Shaping an antibody interface on a YCII-related protein

A proline sits where a loop turns into a helix on the target, a YCII-related domain-containing protein. Its rigid ring offers a small nonpolar surface, with alanines nearby and charged side chains farther out. The binder is an antibody Fv, made of VH and VL domains. All structures here are computed, and every change in binding reflects a model's judgment of a predicted interface rather than a measurement.

Target sequence: MFVLELSYTAPLEAVDALLPDHVAWLDGLYEQGVFLASGRKEPREGGVILAVAGDRARIEEITAGDPFVRAGVCAYRVTEFVATKTAPGLERYRETLG

Starting design: VH: EVQLVQSGPEVKKPGASIKVSCRASGYTSTNSFFTWVRQAPGQGLEWMGWILTGKGVFNSAQKFQGRVTMTTDTSTSTAYMEVRSLRSDDTAVYYCARYVVTSYPDGIKEYWGQGTLVTVSS VL: DIVMTQSPLSLPVTLGQPASISCRSSRGLSSGSGSTQLNWFQQRPGQSPRRLIHNISNRLSGVPDRFSGSGSRTDFTLKISRVEAEDVGVYYCMQDGYKYSTFGQGTKVEIK

Predicted complex (target, then binder):
Amino acid sequence: MFVLELSYTAPLEAVDALLPDHVAWLDGLYEQGVFLASGRKEPREGGVILAVAGDRARIEEITAGDPFVRAGVCAYRVTEFVATKTAPGLERYRETLG
Amino acid sequence: EVQLVQSGPEVKKPGASIKVSCRASGYTSTNSFFTWVRQAPGQGLEWMGWILTGKGVFNSAQKFQGRVTMTTDTSTSTAYMEVRSLRSDDTAVYYCARYVVTSYPDGIKEYWGQGTLVTVSS
Amino acid sequence: DIVMTQSPLSLPVTLGQPASISCRSSRGLSSGSGSTQLNWFQQRPGQSPRRLIHNISNRLSGVPDRFSGSGSRTDFTLKISRVEAEDVGVYYCMQDGYKYSTFGQGTKVEIK
């Protein structure tokens, strides 16, 4: 499982102009079952995405396709973790240490 | 690899206008964030503004509002910056720059054009 | 506009020794604008500028780890742990935390 931390590297005016394109990209990855949850940071300096499918190489390829990344207005930090515990109802995302 | 190639040096008279071009190669995105910076001879860097191509969103430093226009031609991957009503204190090297992310945190690069010398003299 | 004040303006250094450049902003760089706040640039003699550091402390790709940035709010520092001959040039801080970005006046680093 991956935490995708997004940091803005451009003014919010530029980020906001691309926001519809970014949301369309998010929606595609939600439909594919890759993303589980995402949201805006507080304060508004970026966002966080929880990815539940793929390996590190695939996740890095996916982030390179983000309209924000392609335009040069953000940067991602990708953290991989093994989700050995989940809330009730989310057991299908639970992972085991190998 | 991304390269930014700017138009050649120009000499202008006060009151004329100049349009500096910045052509990107090795990249095809219709939405790209470009920054414009200038440097008067023997002086420091001065931020002029930015443009997000494809969306037509831009911002310029307050001192340039009303006489600077930033435009693009996506078919040629070229950004333009026009300065009207030139004065002698607009004599400077004008730079374009572009930010590229290939991976985080080590894959963040910024590319600069070679600079365009604009000389404004009577 | 936000004034960025660098110190010193001229910095003679000995090869292999550390160097430190200070940058002070006239306002805190804690705006909610989504920009990276504080950046450091290097301009070698006769070359285009390049960004070394974004968001106070993050090195760009290809920047040696002898360069480090730190600071908060109004006070920021660029450090070079061991100066090399290629580090000669002018260093600028730049804020992008407000609507209009501004550079510091620059610090000229020379080998003495």

Numbering runs sequentially along each chain. Binder residues are marked VH or VL, and unmarked residues belong to the target. Each round mutates the working design, the best found so far, and is compared with it.

Round 1 makes the mutation VH W50F, and the variant scores far below the starting design. VH Trp50, in CDR-H2, lies against Pro11, Glu13 and Ala14, where the loop meets the helix. With phenylalanine, the model cannot place the antibody reliably. A single ring probably covers too little of the surface that the broad indole spans.

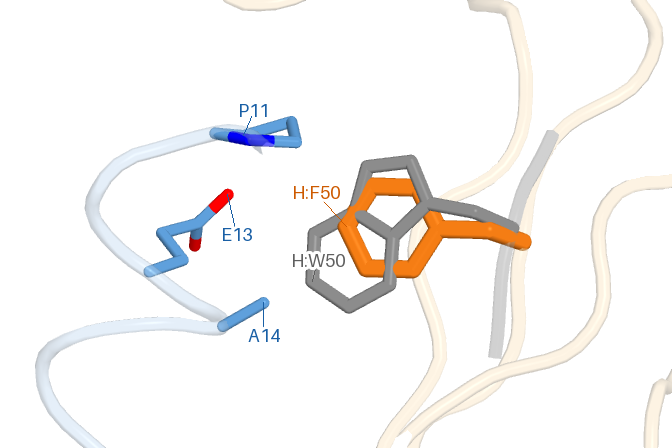
VH W50F laid onto the earlier pose beside Pro11, Glu13 and Ala14, with the old side chain gray, the new one orange and target residues blue. In every panel, a dashed line is a polar contact in that particular model; only those that persist from model to model count as bonds in the text.

Round 2 tries VH Y99T/Y104K, which also scores far below the working design. Both positions are in CDR-H3. VH Tyr99 rests against Thr9 and Gly72, while VH Tyr104 lies along the strand at Ala75, Tyr76 and Arg77. The variant has no dependable binding mode. Both rings are gone, and lysine may put positive charge near Arg77, but the effects cannot be separated.

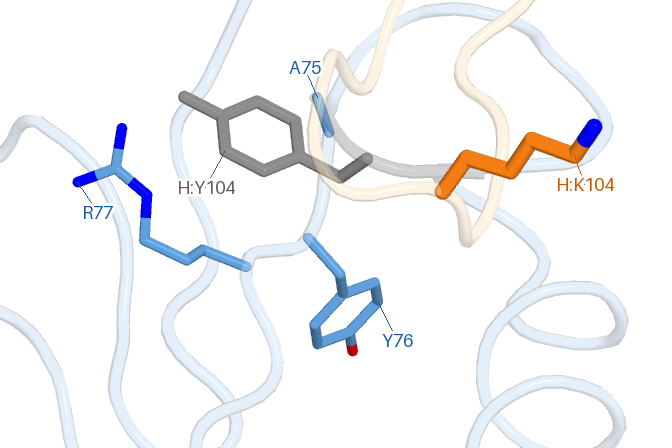
VH Y104K laid onto the earlier pose near Ala75, Tyr76 and Arg77.

In round 3, VH W50G/Y99H again scores far below the working design. Glycine removes the side chain that covered Pro11, Glu13 and Ala14, and histidine offers a smaller, more polar ring to Thr9 and Gly72. No convincing complex emerges. Given round 1, losing the tryptophan could be enough, so little is learned about histidine.

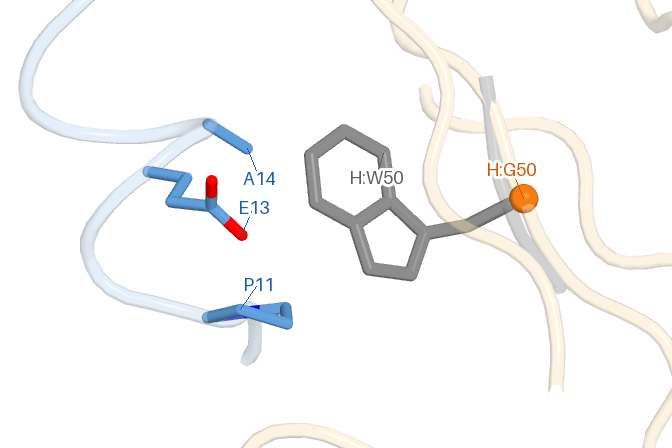
VH W50G laid onto the earlier pose next to Pro11, Glu13 and Ala14.

Round 4 introduces VL S33F and scores below the working design. VL Ser33, in CDR-L1, only grazes Leu12. Phenylalanine might seem a natural partner for leucine, yet the predicted placement becomes uncertain. The ring may crowd the interface or disturb this serine- and glycine-rich loop.

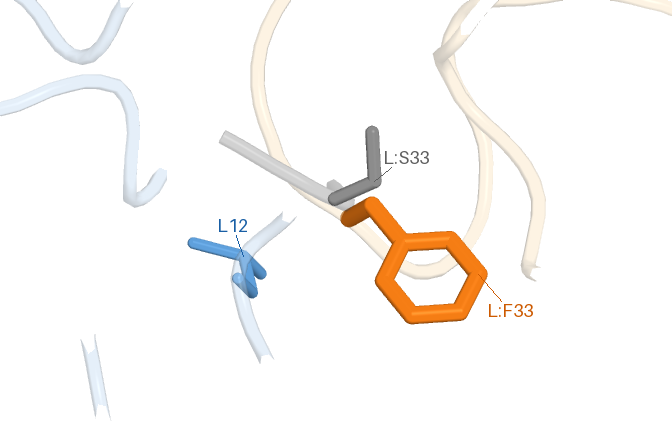
VL S33F beside Leu12.

Round 5 combines VH F33L with VL S35P, and the pair scores far below the working design. VH Phe33, in CDR-H1, contacts Ala10, Pro11, Ala14 and Val73, and forms a backbone hydrogen bond with Ala71. VL Ser35 brushes Ala10 and Pro11. The variant finds no trustworthy pose. Leucine offers less surface and proline restricts the backbone, and either could be responsible.

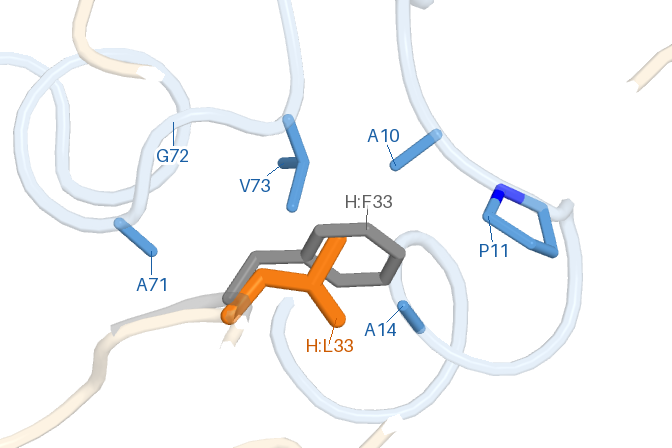
VH F33L among Ala10, Pro11, Ala14, Ala71, Gly72 and Val73.

With VH Y27W, round 6 scores level with the working design. VH Tyr27, in CDR-H1, makes only glancing contact with Arg70, and tryptophan holds no lasting contact at all. A larger ring seems to add nothing at this edge, so the starting design stays.

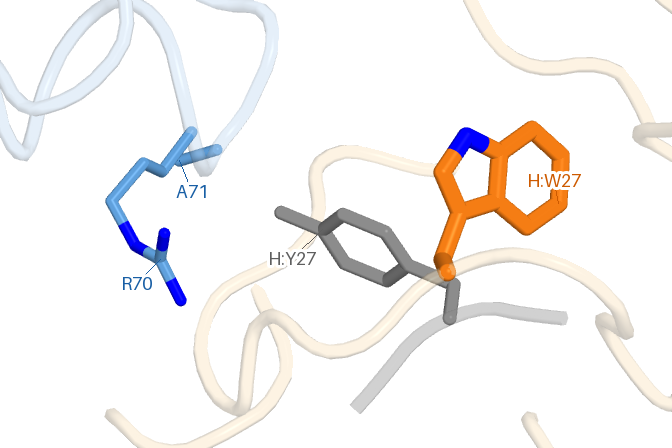
VH Y27W near Arg70 and Ala71.

Round 7 brings together VH I108L and VL Y98S, and scores above the working design. In CDR-H3, VH Ile108 sits against Ala75, which leucine touches only lightly. Position 98, in CDR-L3 of VL, has no persistent target contact with either side chain. These contacts do not explain the gain. Both mutations are carried forward.

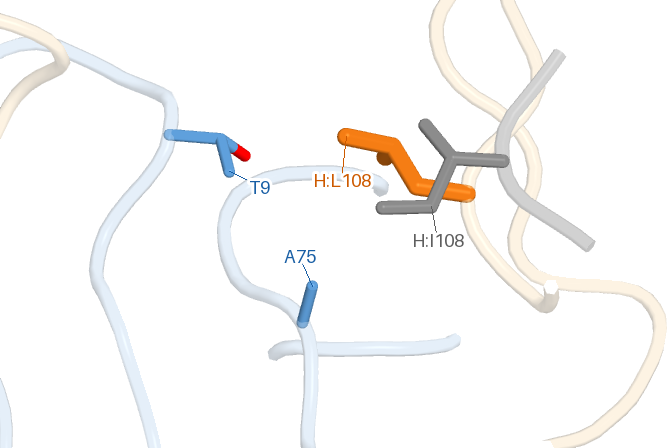
VH I108L with Thr9 and Ala75.

Round 8 changes three residues, VH Y104H and VL S35T/K99R, and scores far below the new working design. Before mutation, VH Tyr104 lies against Tyr76 and Arg77, VL Ser35 skims Tyr8, and VL Lys99 has no regular partner. Afterward the complex is poorly defined. This second setback involving VH Tyr104 suggests that its ring matters, though neither round changes it alone.

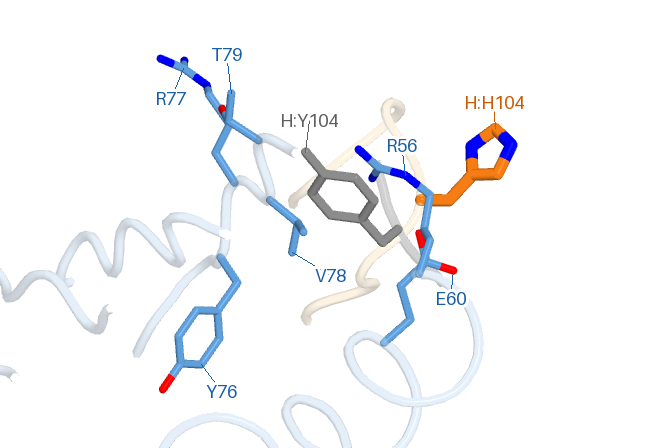
VH Y104H with Arg56, Glu60, Tyr76, Arg77, Val78 and Thr79.

Round 9 tests VH Y99E alone, and it too scores far below the working design. VH Tyr99 now leans on Thr9, and with glutamate the model settles on no clear arrangement. A plausible cause is the cost of burying a negative charge beside uncharged loop residues.

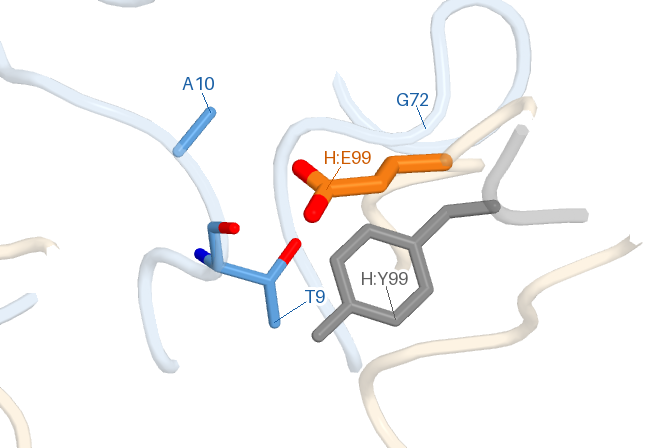
VH Y99E laid onto the earlier pose by Thr9, Ala10 and Gly72.

VH P105I, in round 10, scores above the working design. VH Pro105 has no stable contact, and isoleucine merely brushes Glu60, but its CDR-H3 neighbors shift. VH Ser103 now meets Glu60 and hydrogen bonds to it, while VH Tyr104 leaves Arg77 and reaches Ile59. Removing proline probably lets the loop take a more suitable shape. The mutation is kept.

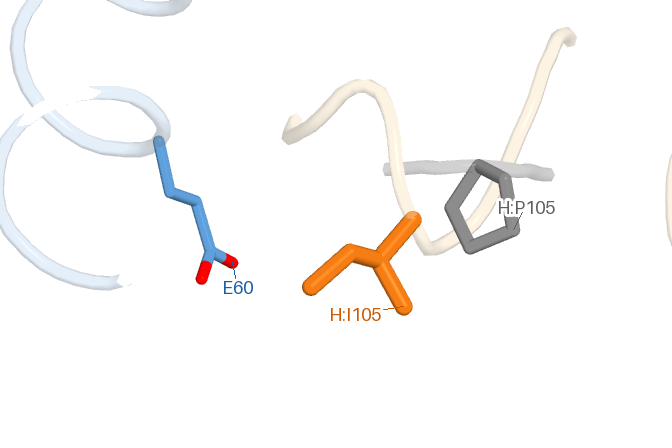
VH P105I near Glu60.

Round 11 pairs VH V57K/Y99N and scores above the working design. In CDR-H2, VH Val57 simply touches Glu13, whereas lysine adds a salt bridge. VH Asn99 replaces the tyrosine's packing against Thr9 and Gly72 with hydrogen bonds to both backbones, still fitting against Gly72. This position therefore needs no ring, and a short, neutral amide appears to suit it where glutamate does not.

Elsewhere, VL Gln37 meets Tyr8 and hydrogen bonds to the Ala10 backbone, and VL Asn55 bonds to the Tyr8 backbone. Contacts from VH to Ala14, Ala17 and Ile59 are reduced. Both mutations are retained, with their separate shares unknown.

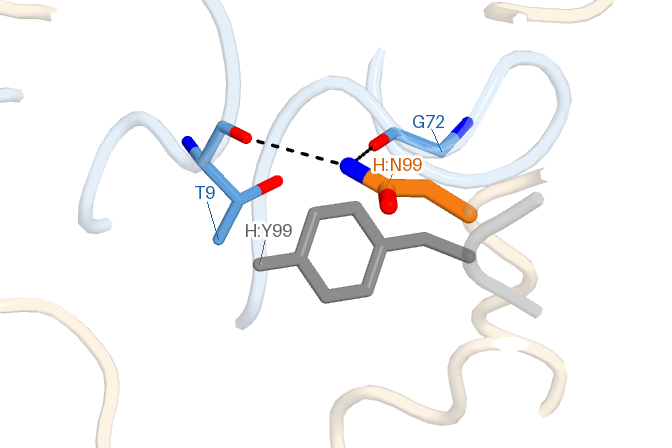
VH Y99N beside Thr9 and Gly72.

Round 12 returns to VH F33L, now alone, and scores about even with the working design. Leucine keeps the Ala71 backbone bond and the Val73 contact but gives up Ala10, Pro11 and Ala14. VH Asn99 loses its hydrogen bonds to Thr9 and Gly72, while VH Ser29 gains contact with Arg70. This tolerance casts suspicion on VL S35P in round 5, although the background has changed since then. Phenylalanine stays.

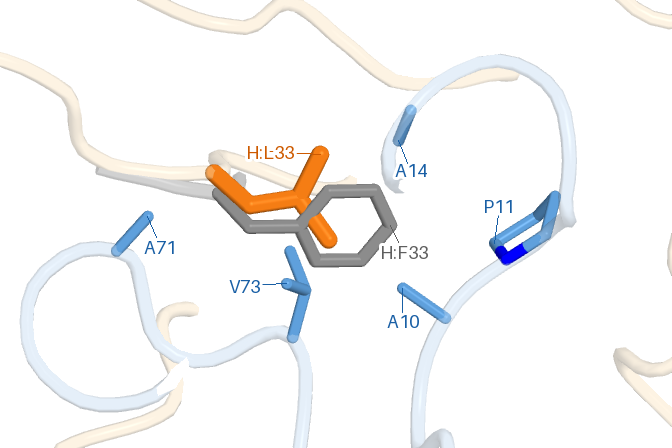
VH F33L with Ala10, Pro11, Ala14, Ala71 and Val73.

In round 13, VH V101P/S103V with VL D96I scores above the working design. VH Val101 touches Val69, whereas proline lies against Arg70. VH Val103 gives up serine's hydrogen bond to Glu60, fits against Ala64 and makes a backbone hydrogen bond with Tyr76. VH Ile105 also bonds backbone to backbone with Tyr76 and contacts both it and Ala75. In CDR-L3, VL Asp96 grazes Thr9 and Pro11, while isoleucine rests on the proline ring, a better nonpolar match.

VH Tyr104 loses Tyr76, VL Gln37 loses its packing with Tyr8, and VL Thr36 loses a hydrogen bond to Glu45. The new pairing along the target strand may outweigh these losses, but no single mutation can be credited. All three are carried forward.

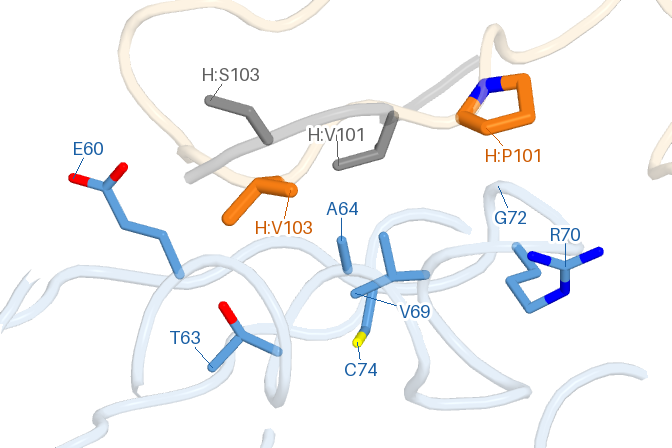
VH V101P/S103V with Glu60, Thr63, Ala64, Val69, Arg70, Gly72 and Cys74.

Round 14 makes VL N55L and scores on a par with the working design. VL Asn55, in CDR-L2, by now has no consistent contact, and leucine lightly touches Ser7, Tyr8 and Thr9. VH Val103 gains Thr63, but VH Asn99 and VH Leu108 lose interactions with Thr9, and VH Ile105 loses packing with Tyr76. The changes appear to cancel, and asparagine remains.

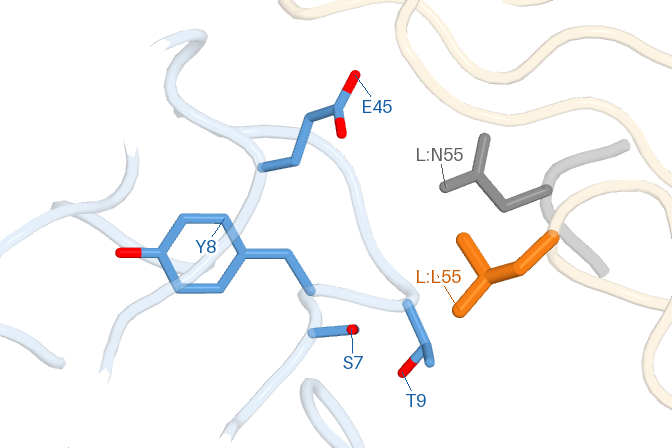
VL N55L near Ser7, Tyr8, Thr9 and Glu45.

Round 15 tries VH S29D/L52I, which scores much the same as the working design. VH Ser29 hydrogen bonds to the Arg70 backbone, and aspartate forms a salt bridge with that arginine instead. VH Ile52 keeps leucine's contact with Leu18 and adds Ala14. VL Lys99 reaches Glu13, but VH Trp50 loses Pro11. These exchanges bring no net predicted gain, so neither mutation is kept.

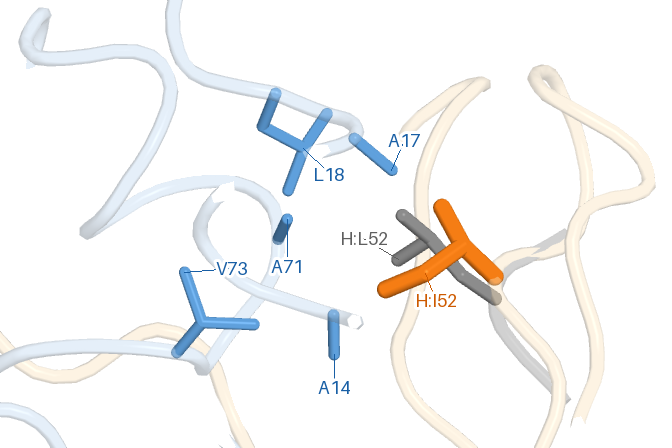
VH L52I with Ala14, Ala17, Leu18, Ala71 and Val73.

The best design is thus the one from round 13, carrying VH V57K/Y99N/V101P/S103V/P105I/I108L and VL D96I/Y98S. It scores far above the starting design, and its interface is predicted with confidence.

Final design: VH: EVQLVQSGPEVKKPGASIKVSCRASGYTSTNSFFTWVRQAPGQGLEWMGWILTGKGKFNSAQKFQGRVTMTTDTSTSTAYMEVRSLRSDDTAVYYCARNVPTVYIDGLKEYWGQGTLVTVSS VL: DIVMTQSPLSLPVTLGQPASISCRSSRGLSSGSGSTQLNWFQQRPGQSPRRLIHNISNRLSGVPDRFSGSGSRTDFTLKISRVEAEDVGVYYCMQIGSKYSTFGQGTKVEIK

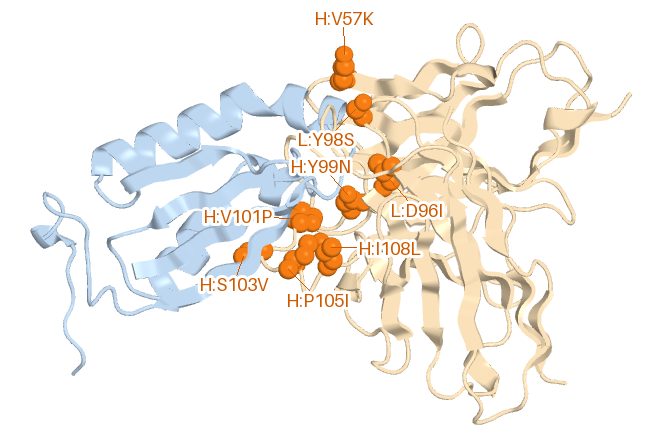
The final complex, with the target pale blue, the binder pale orange and side chains that differ from the start as orange spheres.

The predictions favor nonpolar cover around the target's Pro11, provided by VH Trp50, VH Phe33 and VL Ile96. The broad ring at VH 50 looks essential, whereas VH 33 can tolerate leucine. Along the helix, VH Leu52 covers Leu18 and VH Lys55 pairs with Asp21. The VH Lys57 salt bridge is less certain, since the final model has that lysine against Ala17 and VH Asn59 hydrogen bonding to Glu13.

The predictions also favor satisfying the target's exposed backbone. Neutral amides at VH 99 and VL 37 serve the Tyr8 to Ala10 stretch and Gly72, while the backbones of VH Val103 and VH Ile105 pair with Tyr76. Between these two, VH Tyr104 lies against Glu60 and Val78 and seems worth preserving. The changes to avoid are a smaller side chain at VH 50, a negative charge at VH 99, a bulky ring at VL 33 and, more tentatively, proline at VL 35.